The target is the TilS substrate binding domain protein from Pseudomonadota.

Target sequence: MALGLPPRIDGLQALSRPRQANALRHWLRQVHGTSASKAQLDELLDQLADCTTRGHHLHLKIGRGFVRRQGDTLEWHAA

Starting minibinder, 77 residues: PSKKEIIEMGKDIVFELMDIVQRIYEESKAAGGGAASELGLSLSDKEYDEYLEMFDEMYDELDEMEEEVEAEEAAAQ

Predicted complex (target, then binder):
Amino acid sequence: MALGLPPRIDGLQALSRPRQANALRHWLRQVHGTSASKAQLDELLDQLADCTTRGHHLHLKIGRGFVRRQGDTLEWHAA
Amino acid sequence: PSKKEIIEMGKDIVFELMDIVQRIYEESKAAGGGAASELGLSLSDKEYDEYLEMFDEMYDELDEMEEEVEAEEAAAQ
């Protein structure tokens, strides 16, 4: 597993939804020490499915911070 | 330990189980897509996804329990 690397959006989109959830929970826990609620994660997964164009913005409250789109990857920032 | 600490330990255990299942799956794939791992177990792509769904549900239940504990603590203050 590539520790410390921000997850790529196209890489996540290639996974089944259960694998997307697992990857994001691992990334948030291992890199940022945080976790998403059920609702927060479901919304993130839904928006990932819609993230198909350069103009689609992603900015969601996840845990005690926010996930946003940074080019081809996701970033998490504490609030 | 507090109720919150017990719930957090539960989340850690779920992550440990996820890691074990992932290793079995990866070993199964490396051995030709169904051969037994060194643990004597194997997982298909479908079975692996089913385990991930189960772990996600367990995590969600723990998160709901944590929200309930936080609400109880807020009401007690």
């Amino acid at each position: 597993m590539a520790l410390g690397l921000p997850p790529r959006i196209d890489g996540l989109q290639a996974l089944s939804r259960p694998r997307q959830a697992n990857a994001l929970r691992h990334w948030l826990r291992q890199v940022h020490g945080t976790s998403a609620s059920k609702a927060q994660l479901d919304e993130l997964l839904d928006q990932l499915a819609d993230c198909t164009t350069r103009g689609h913005h992603l900015h969601l409250k996840i845990g005690r911070g926010f996930v946003r789109r940074q080019g081809d990857t996701l970033e998490w920032h504490a609030a | 330990p507090s109720k919150k600490e017990i719930i957090e330990m539960g989340k850690d255990i779920v992550f440990e189980l996820m890691d074990i299942v992932q290793r079995i799956y990866e070993e199964s794939k490396a051995a030709g897509g169904g051969a037994a791992s060194e643990l004597g177990l194997s997982l298909s792509d479908k079975e692996y996804d089913e385990y991930l769904e189960m772990f996600d549900e367990m995590y969600d239940e723990l998160d709901e329990m944590e929200e309930e504990v936080e609400a109880e603590e807020a009401a007690a203050q």

All structures and binding effects described here are inferred by computation, not observed.

The binder lays two helices against the target. On the first, Asp12 forms a salt bridge with target Arg29, Phe15 rests against Arg25, His26 and Arg29, and Tyr25 hydrogen-bonds to Arg19. On the second, Tyr48, Asp49, Leu52 and Glu53 gather around target Pro18 and Arg19, while Asp56 and Asp60 pair with Arg25.

Each step makes a substitution in the incumbent, the best binder so far, and is judged against it.

## Step 1: p.Tyr59Asp

Binder Tyr59, on helix 2, lies against target Arg25 and Ser35. Would p.Tyr59Asp improve predicted binding?

Result: No, it is a predicted setback, and the incumbent stays. No reliable binding arrangement emerges. Aspartate could complement arginine's charge, but probably cannot replace the ring's broad surface.

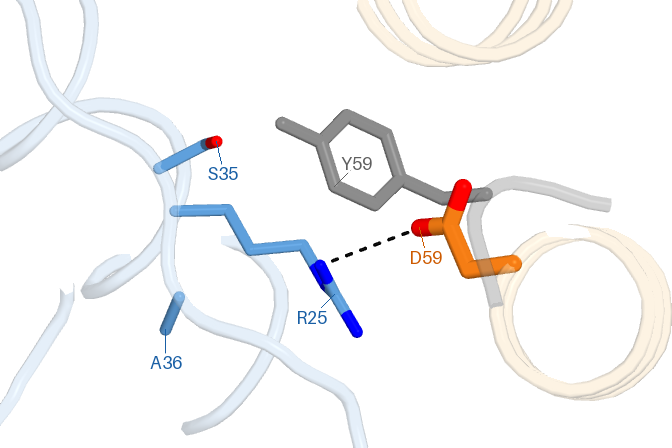
p.Tyr59Asp, with the old side chain gray, the new one orange, and target Arg25, Ser35 and Ala36 blue. In every panel, a dashed line is a polar contact in that particular model; some don't hold up in repeat predictions, and the text doesn't count them.

## Step 2: p.Met18Ser

Binder Met18, on helix 1, only grazes target Asn22 and His26. Does p.Met18Ser give the target a stronger predicted partner?

Result: Yes, a far stronger one in the model, and it becomes the incumbent. Ser18 hardly meets Asn22, but binder Gln22 now hydrogen-bonds to that residue, and Asp56 and Asp63 engage target Lys38. Phe15, Asp56 and Asp60 let go of Arg25. Removing bulk may let the helices settle differently.

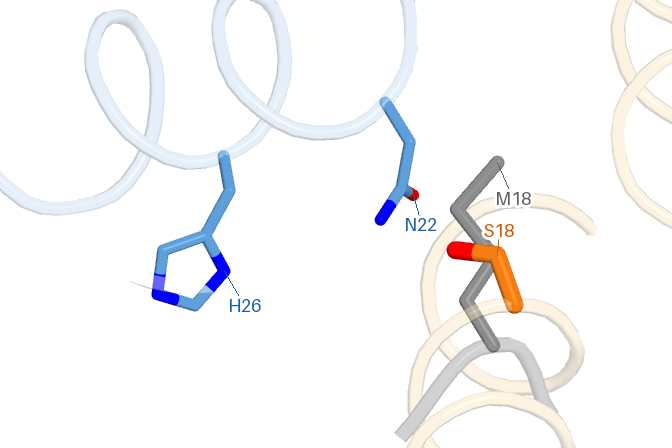
p.Met18Ser beside target Asn22 and His26.

## Step 3: p.Asp56Tyr

Binder Asp56, on helix 2, forms a salt bridge with target Lys38 but sits near the like-charged Asp42. Is p.Asp56Tyr expected to bind less or more avidly?

Result: Less avidly, by prediction, so it is dropped. Tyrosine touches target Ala21 and hydrogen-bonds to Asp42. The lost pairing with Lys38 apparently outweighs those contacts and the relief from repulsion.

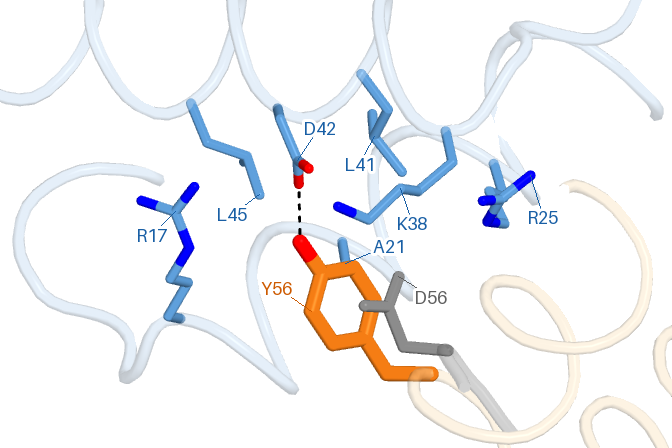
p.Asp56Tyr among target residues including Ala21, Lys38 and Asp42.

## Step 4: p.Asp19Lys

Binder Asp19, on helix 1, brushes target His26. Is p.Asp19Lys a stronger or weaker predicted binder?

Result: Stronger in the model, and it is carried forward. Lysine only skims His26 and Gln30, but binder Ser18 and Gln22 both gain hydrogen bonds to His26. The benefit seems indirect, coming through better placement of these neighbours.

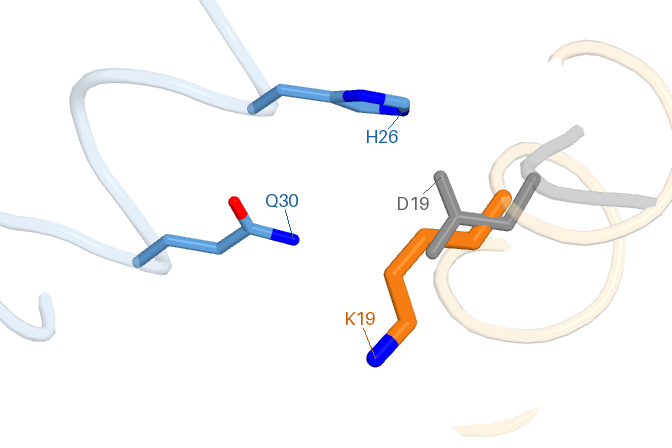
p.Asp19Lys near target His26 and Gln30.

## Step 5: p.Gln22Tyr

Binder Gln22, on helix 1, hydrogen-bonds to target Asn22 and His26. Is p.Gln22Tyr worth pursuing for predicted binding?

Result: No, it is expected to bind worse and is set aside. Tyrosine touches target Met1 instead, and binder Ser18 loses its bond to His26. Glutamine's amide, both donor and acceptor, probably suits this polar patch better than a large ring.

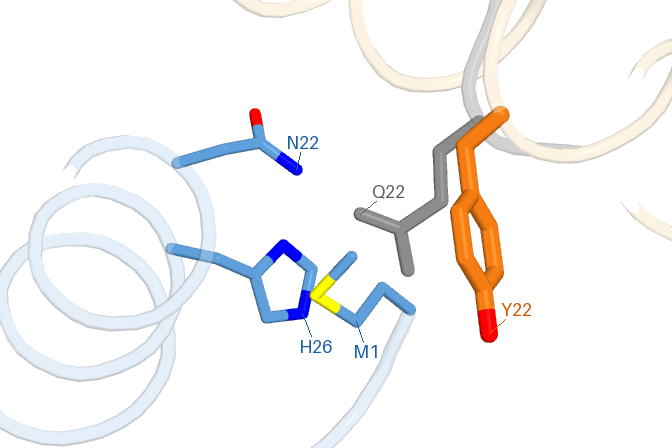
p.Gln22Tyr with target Met1, Asn22 and His26.

## Step 6: p.Ala31Ser

Binder Ala31, on helix 1, makes no lasting contact with the target. Would replacing the incumbent with p.Ala31Ser improve modelled binding?

Result: No, the predicted change is lateral, and alanine stays. Serine makes no lasting contact either, so its hydroxyl presumably has nothing to offer here.

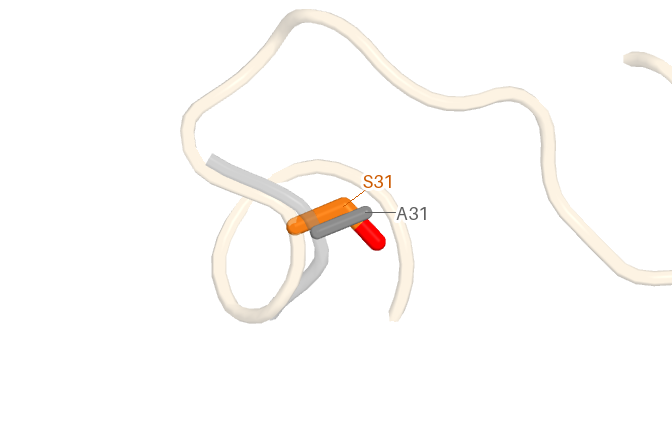
p.Ala31Ser, with no target residue close enough to draw.

## Step 7: p.Leu52Ile

Binder Leu52, on helix 2, nestles against target Pro18, Arg19 and Asn22. Does p.Leu52Ile make a stronger predicted partner?

Result: No, a weaker one in the model, so leucine stays. Isoleucine meets the same residues, but binder Gln22 loses its bond to Asn22 and Glu53 leaves Pro18. Salt bridges appear at target Arg25 and Arg29 without rescuing it. Branching nearer the backbone may spoil the fit.

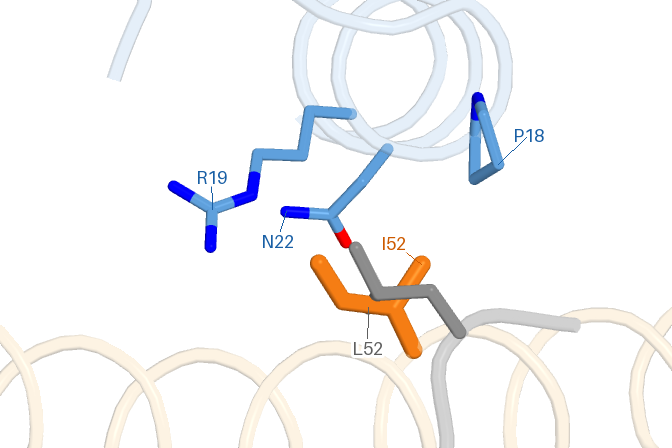
p.Leu52Ile against target Pro18, Arg19 and Asn22.

## Step 8: p.Asp45Tyr

Binder Asp45, on helix 2, makes only glancing contact with target Arg19. Should p.Asp45Tyr bind less or more avidly in the model?

Result: About equally avidly, by prediction, and the incumbent stands. Tyr45 lies against Arg19 and adds a hydrogen bond involving the backbone. These may simply offset the loss of a negative charge near the arginine.

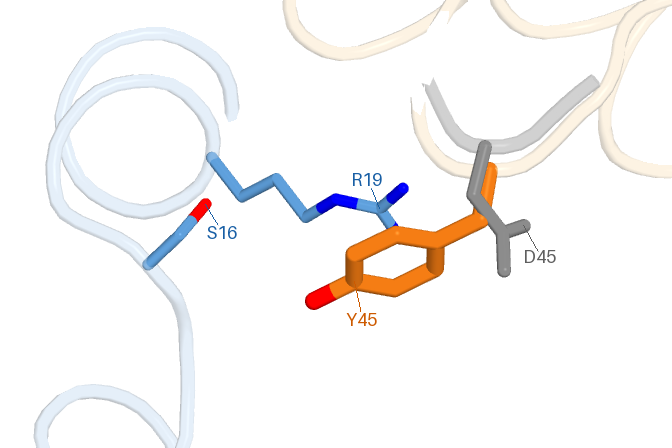
p.Asp45Tyr near target Ser16 and Arg19.

## Step 9: p.Asp45Arg

Binder Asp45 thus remains at the fringe of target Arg19. Is p.Asp45Arg a stronger or weaker predicted binder?

Result: Weaker in the model, and it is discarded. Arg45 brings positive charge close to Arg19, and binder Glu53 loses touch with Pro18. Repulsion is the likely cause, since uncharged tyrosine is tolerated.

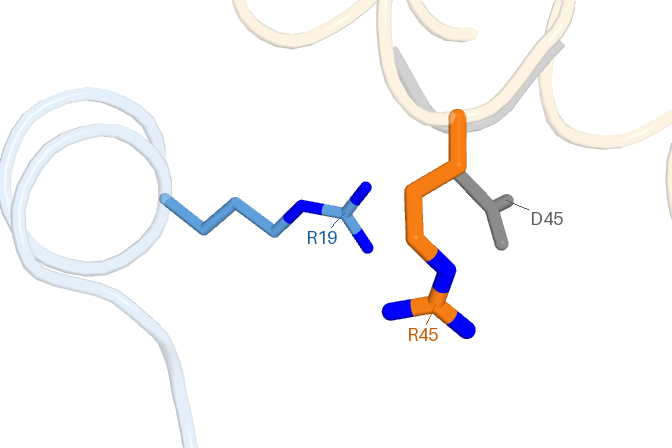
p.Asp45Arg beside target Arg19.

## Step 10: p.Leu52Glu

Binder Leu52 covers target Pro18, Arg19 and Asn22. Do the predictions make p.Leu52Glu worth pursuing?

Result: No, it is expected to bind far worse and is dropped. Glutamate hydrogen-bonds to Asn22 and still touches Arg19, but leaves Pro18. Binder Gln22 and Tyr48 lose their own bonds to Asn22. A carboxylate probably disrupts a spot that favors leucine's nonpolar shape.

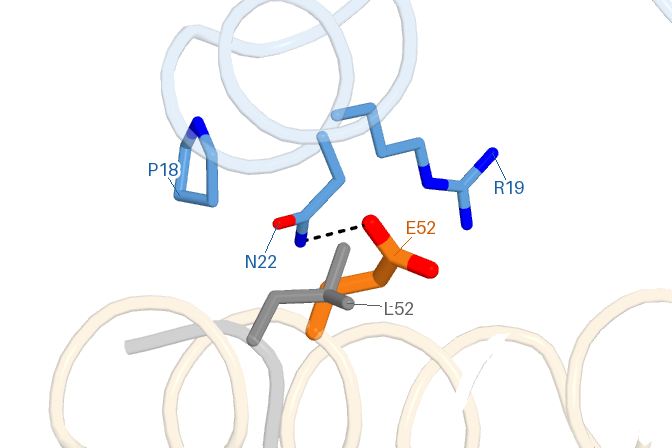
p.Leu52Glu with target Pro18, Arg19 and Asn22.

## Step 11: p.Leu52Thr

Binder Leu52 still holds its place against target Pro18, Arg19 and Asn22. Would switching to p.Leu52Thr improve predicted binding?

Result: No, it is a large predicted setback, and leucine stays. Threonine touches Pro18 and Asn22 but not Arg19. It is shorter, more polar and branched like isoleucine, so the substitutions here together suggest that both shape and hydrophobicity matter.

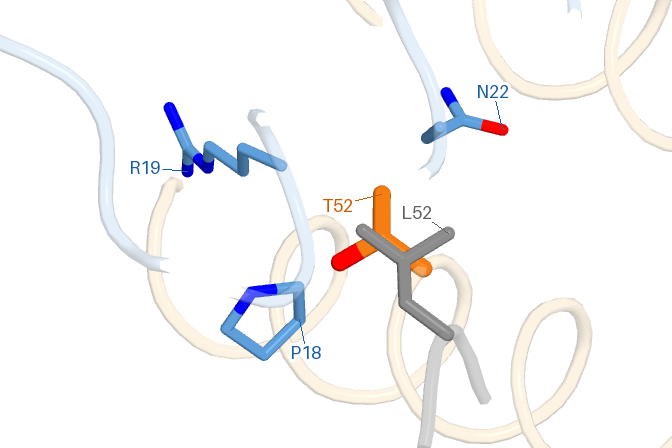
p.Leu52Thr facing target Pro18, Arg19 and Asn22.

## Step 12: p.Asp63Gln

Binder Asp63, on helix 2, touches target Ser37 and hydrogen-bonds to the backbone of Lys38. Does p.Asp63Gln offer a stronger predicted partner?

Result: No, a roughly equivalent one in the model, so aspartate stays. Glutamine meets Ser35 and Ala36 instead. Binder Glu8 gains a salt bridge to Arg29, while Phe15 leaves that residue and Gln22 loses its bonds to Asn22 and His26. Gains and losses may cancel.

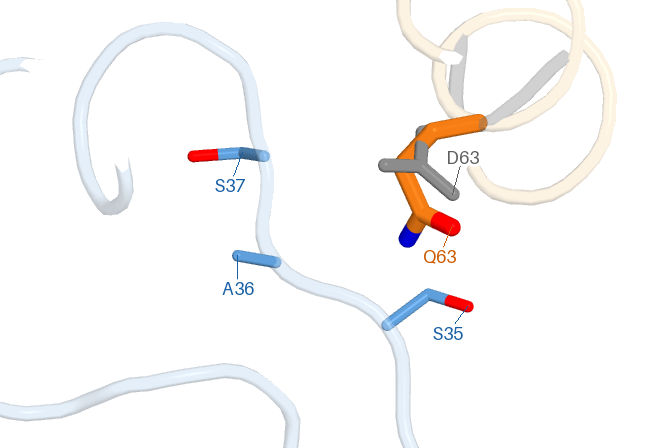
p.Asp63Gln near target Ser35, Ala36 and Ser37, with the old binder laid onto the new pose.

## Step 13: p.Glu53His

Binder Glu53, on helix 2, leans on target Pro18. Is p.Glu53His predicted to bind less or more avidly?

Result: The computed binding is about the same, and the incumbent is kept. Histidine makes no sustained target contact, suggesting that glutamate's touch on Pro18 contributes little.

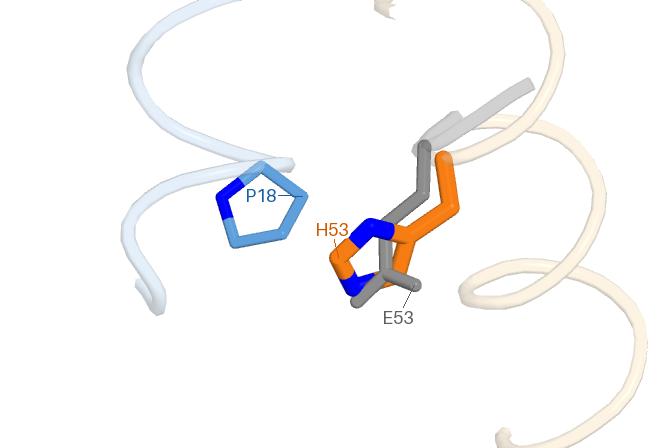
p.Glu53His near target Pro18.

## Step 14: p.Phe15Trp

Binder Phe15, on helix 1, now rests against target His26, Arg29 and Gln30. Is p.Phe15Trp a stronger or weaker predicted binder?

Result: Far weaker in the model, so phenylalanine stays. Tryptophan touches the same residues, and salt bridges form at Arg25 and Arg29, but binder Ser18 and Gln22 lose their hydrogen bonds to the target. The larger ring probably displaces that polar network.

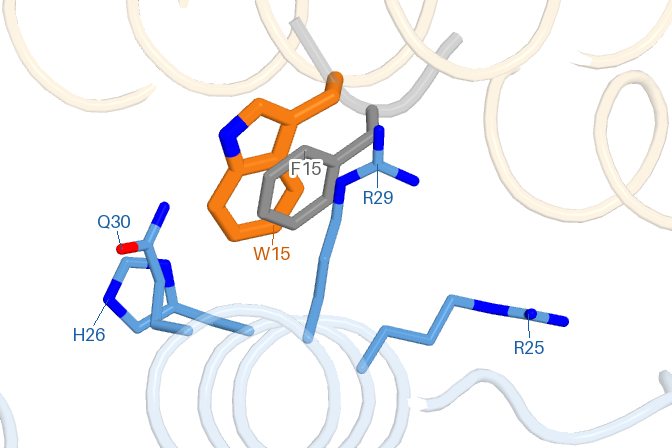
p.Phe15Trp among target Arg25, His26, Arg29 and Gln30.

## Step 15: p.Ser18Lys

Binder Ser18, on helix 1, hydrogen-bonds to target His26. Is p.Ser18Lys worth pursuing for modelled binding?

Result: No, it is expected to bind far worse and is rejected. No dependable pose is found. As with methionine, a long side chain probably crowds this spot, and positive charge near target Arg25 may add to the cost.

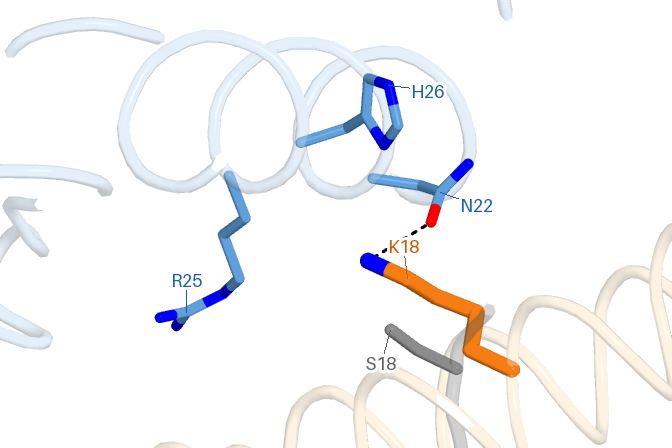
p.Ser18Lys near target Asn22, Arg25 and His26.

## Step 16: p.Asp60Glu

Binder Asp60, on helix 2, lies against target Lys38. Would exchanging the incumbent for p.Asp60Glu improve predicted binding?

Result: Yes, it is a predicted improvement and becomes the incumbent. Glutamate also lies against Lys38, so the contacts do not explain the gain. Its longer reach or greater helix propensity might help.

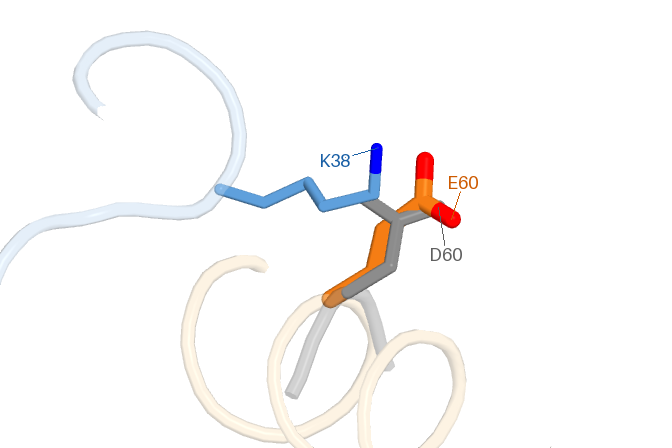
p.Asp60Glu beside target Lys38.

## Step 17: p.Tyr48Gln

Binder Tyr48, on helix 2, lies along target Arg19 and hydrogen-bonds to Asn22. Does p.Tyr48Gln give the target a stronger predicted partner?

Result: No, a weaker one in the model, so tyrosine stays. Glutamine scarcely reaches Arg19, binder Tyr25 loses its packing there, and Gln22 loses its bond to His26. Tyrosine probably suits the site by offering both a flat face to arginine and a hydroxyl to asparagine.

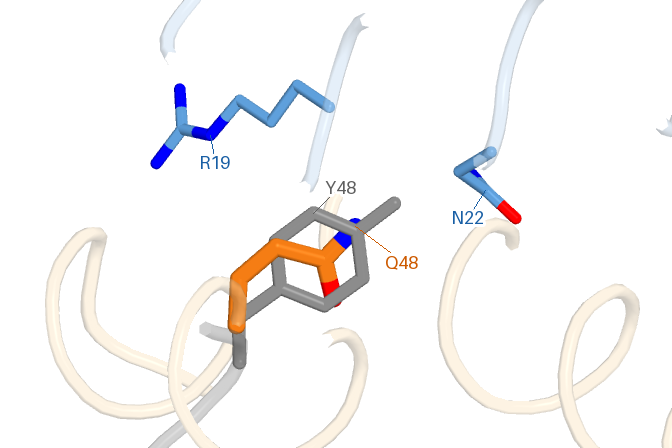
p.Tyr48Gln with target Arg19 and Asn22.

## The final design

The best design is p.Met18Ser/p.Asp19Lys/p.Asp60Glu. It is predicted to bind far better than the start, with a confidently modelled interface.

Final sequence: PSKKEIIEMGKDIVFELSKIVQRIYEESKAAGGGAASELGLSLSDKEYDEYLEMFDEMYEELDEMEEEVEAEEAAAQ

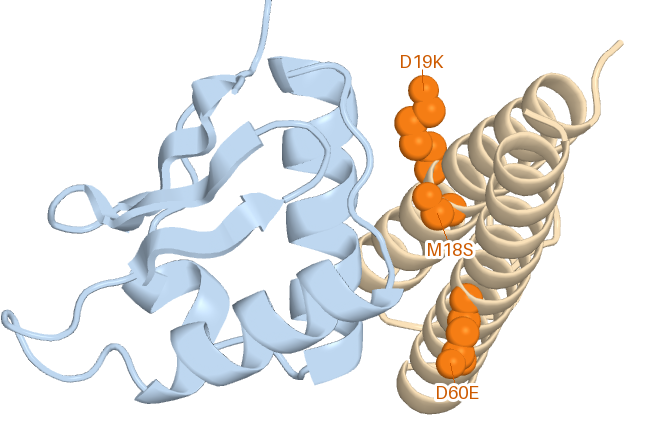
The final complex, with the target pale blue, the binder pale orange, and side chains that differ from the start as orange spheres.

## What the target wants

On binder helix 1, the predictions favor phenylalanine at 15, a small serine at 18 and glutamine at 22, gathered around target His26 and Asn22, with lysine preferred to aspartate at 19. On helix 2, they favor tyrosine at 48 and leucine at 52 against the Pro18, Arg19 and Asn22 patch, tyrosine at 59 against Arg25, and aspartate at 56 and glutamate at 60 facing Lys38. Binder Asp12, Tyr25 and Asp49 also engage target arginines but are untested. Positions 31, 53 and 63 tolerate the substitutions tried.

The predictions disfavor extra bulk at binder positions 15, 18 and 22, loss of the rings at 48 and 59, polar or beta-branched residues at 52, and positive charge at 45. Extra salt bridges to target Arg25 or Arg29 often appear in weaker predicted binders, and seem no replacement for close fit and the hydrogen bonds around Asn22 and His26.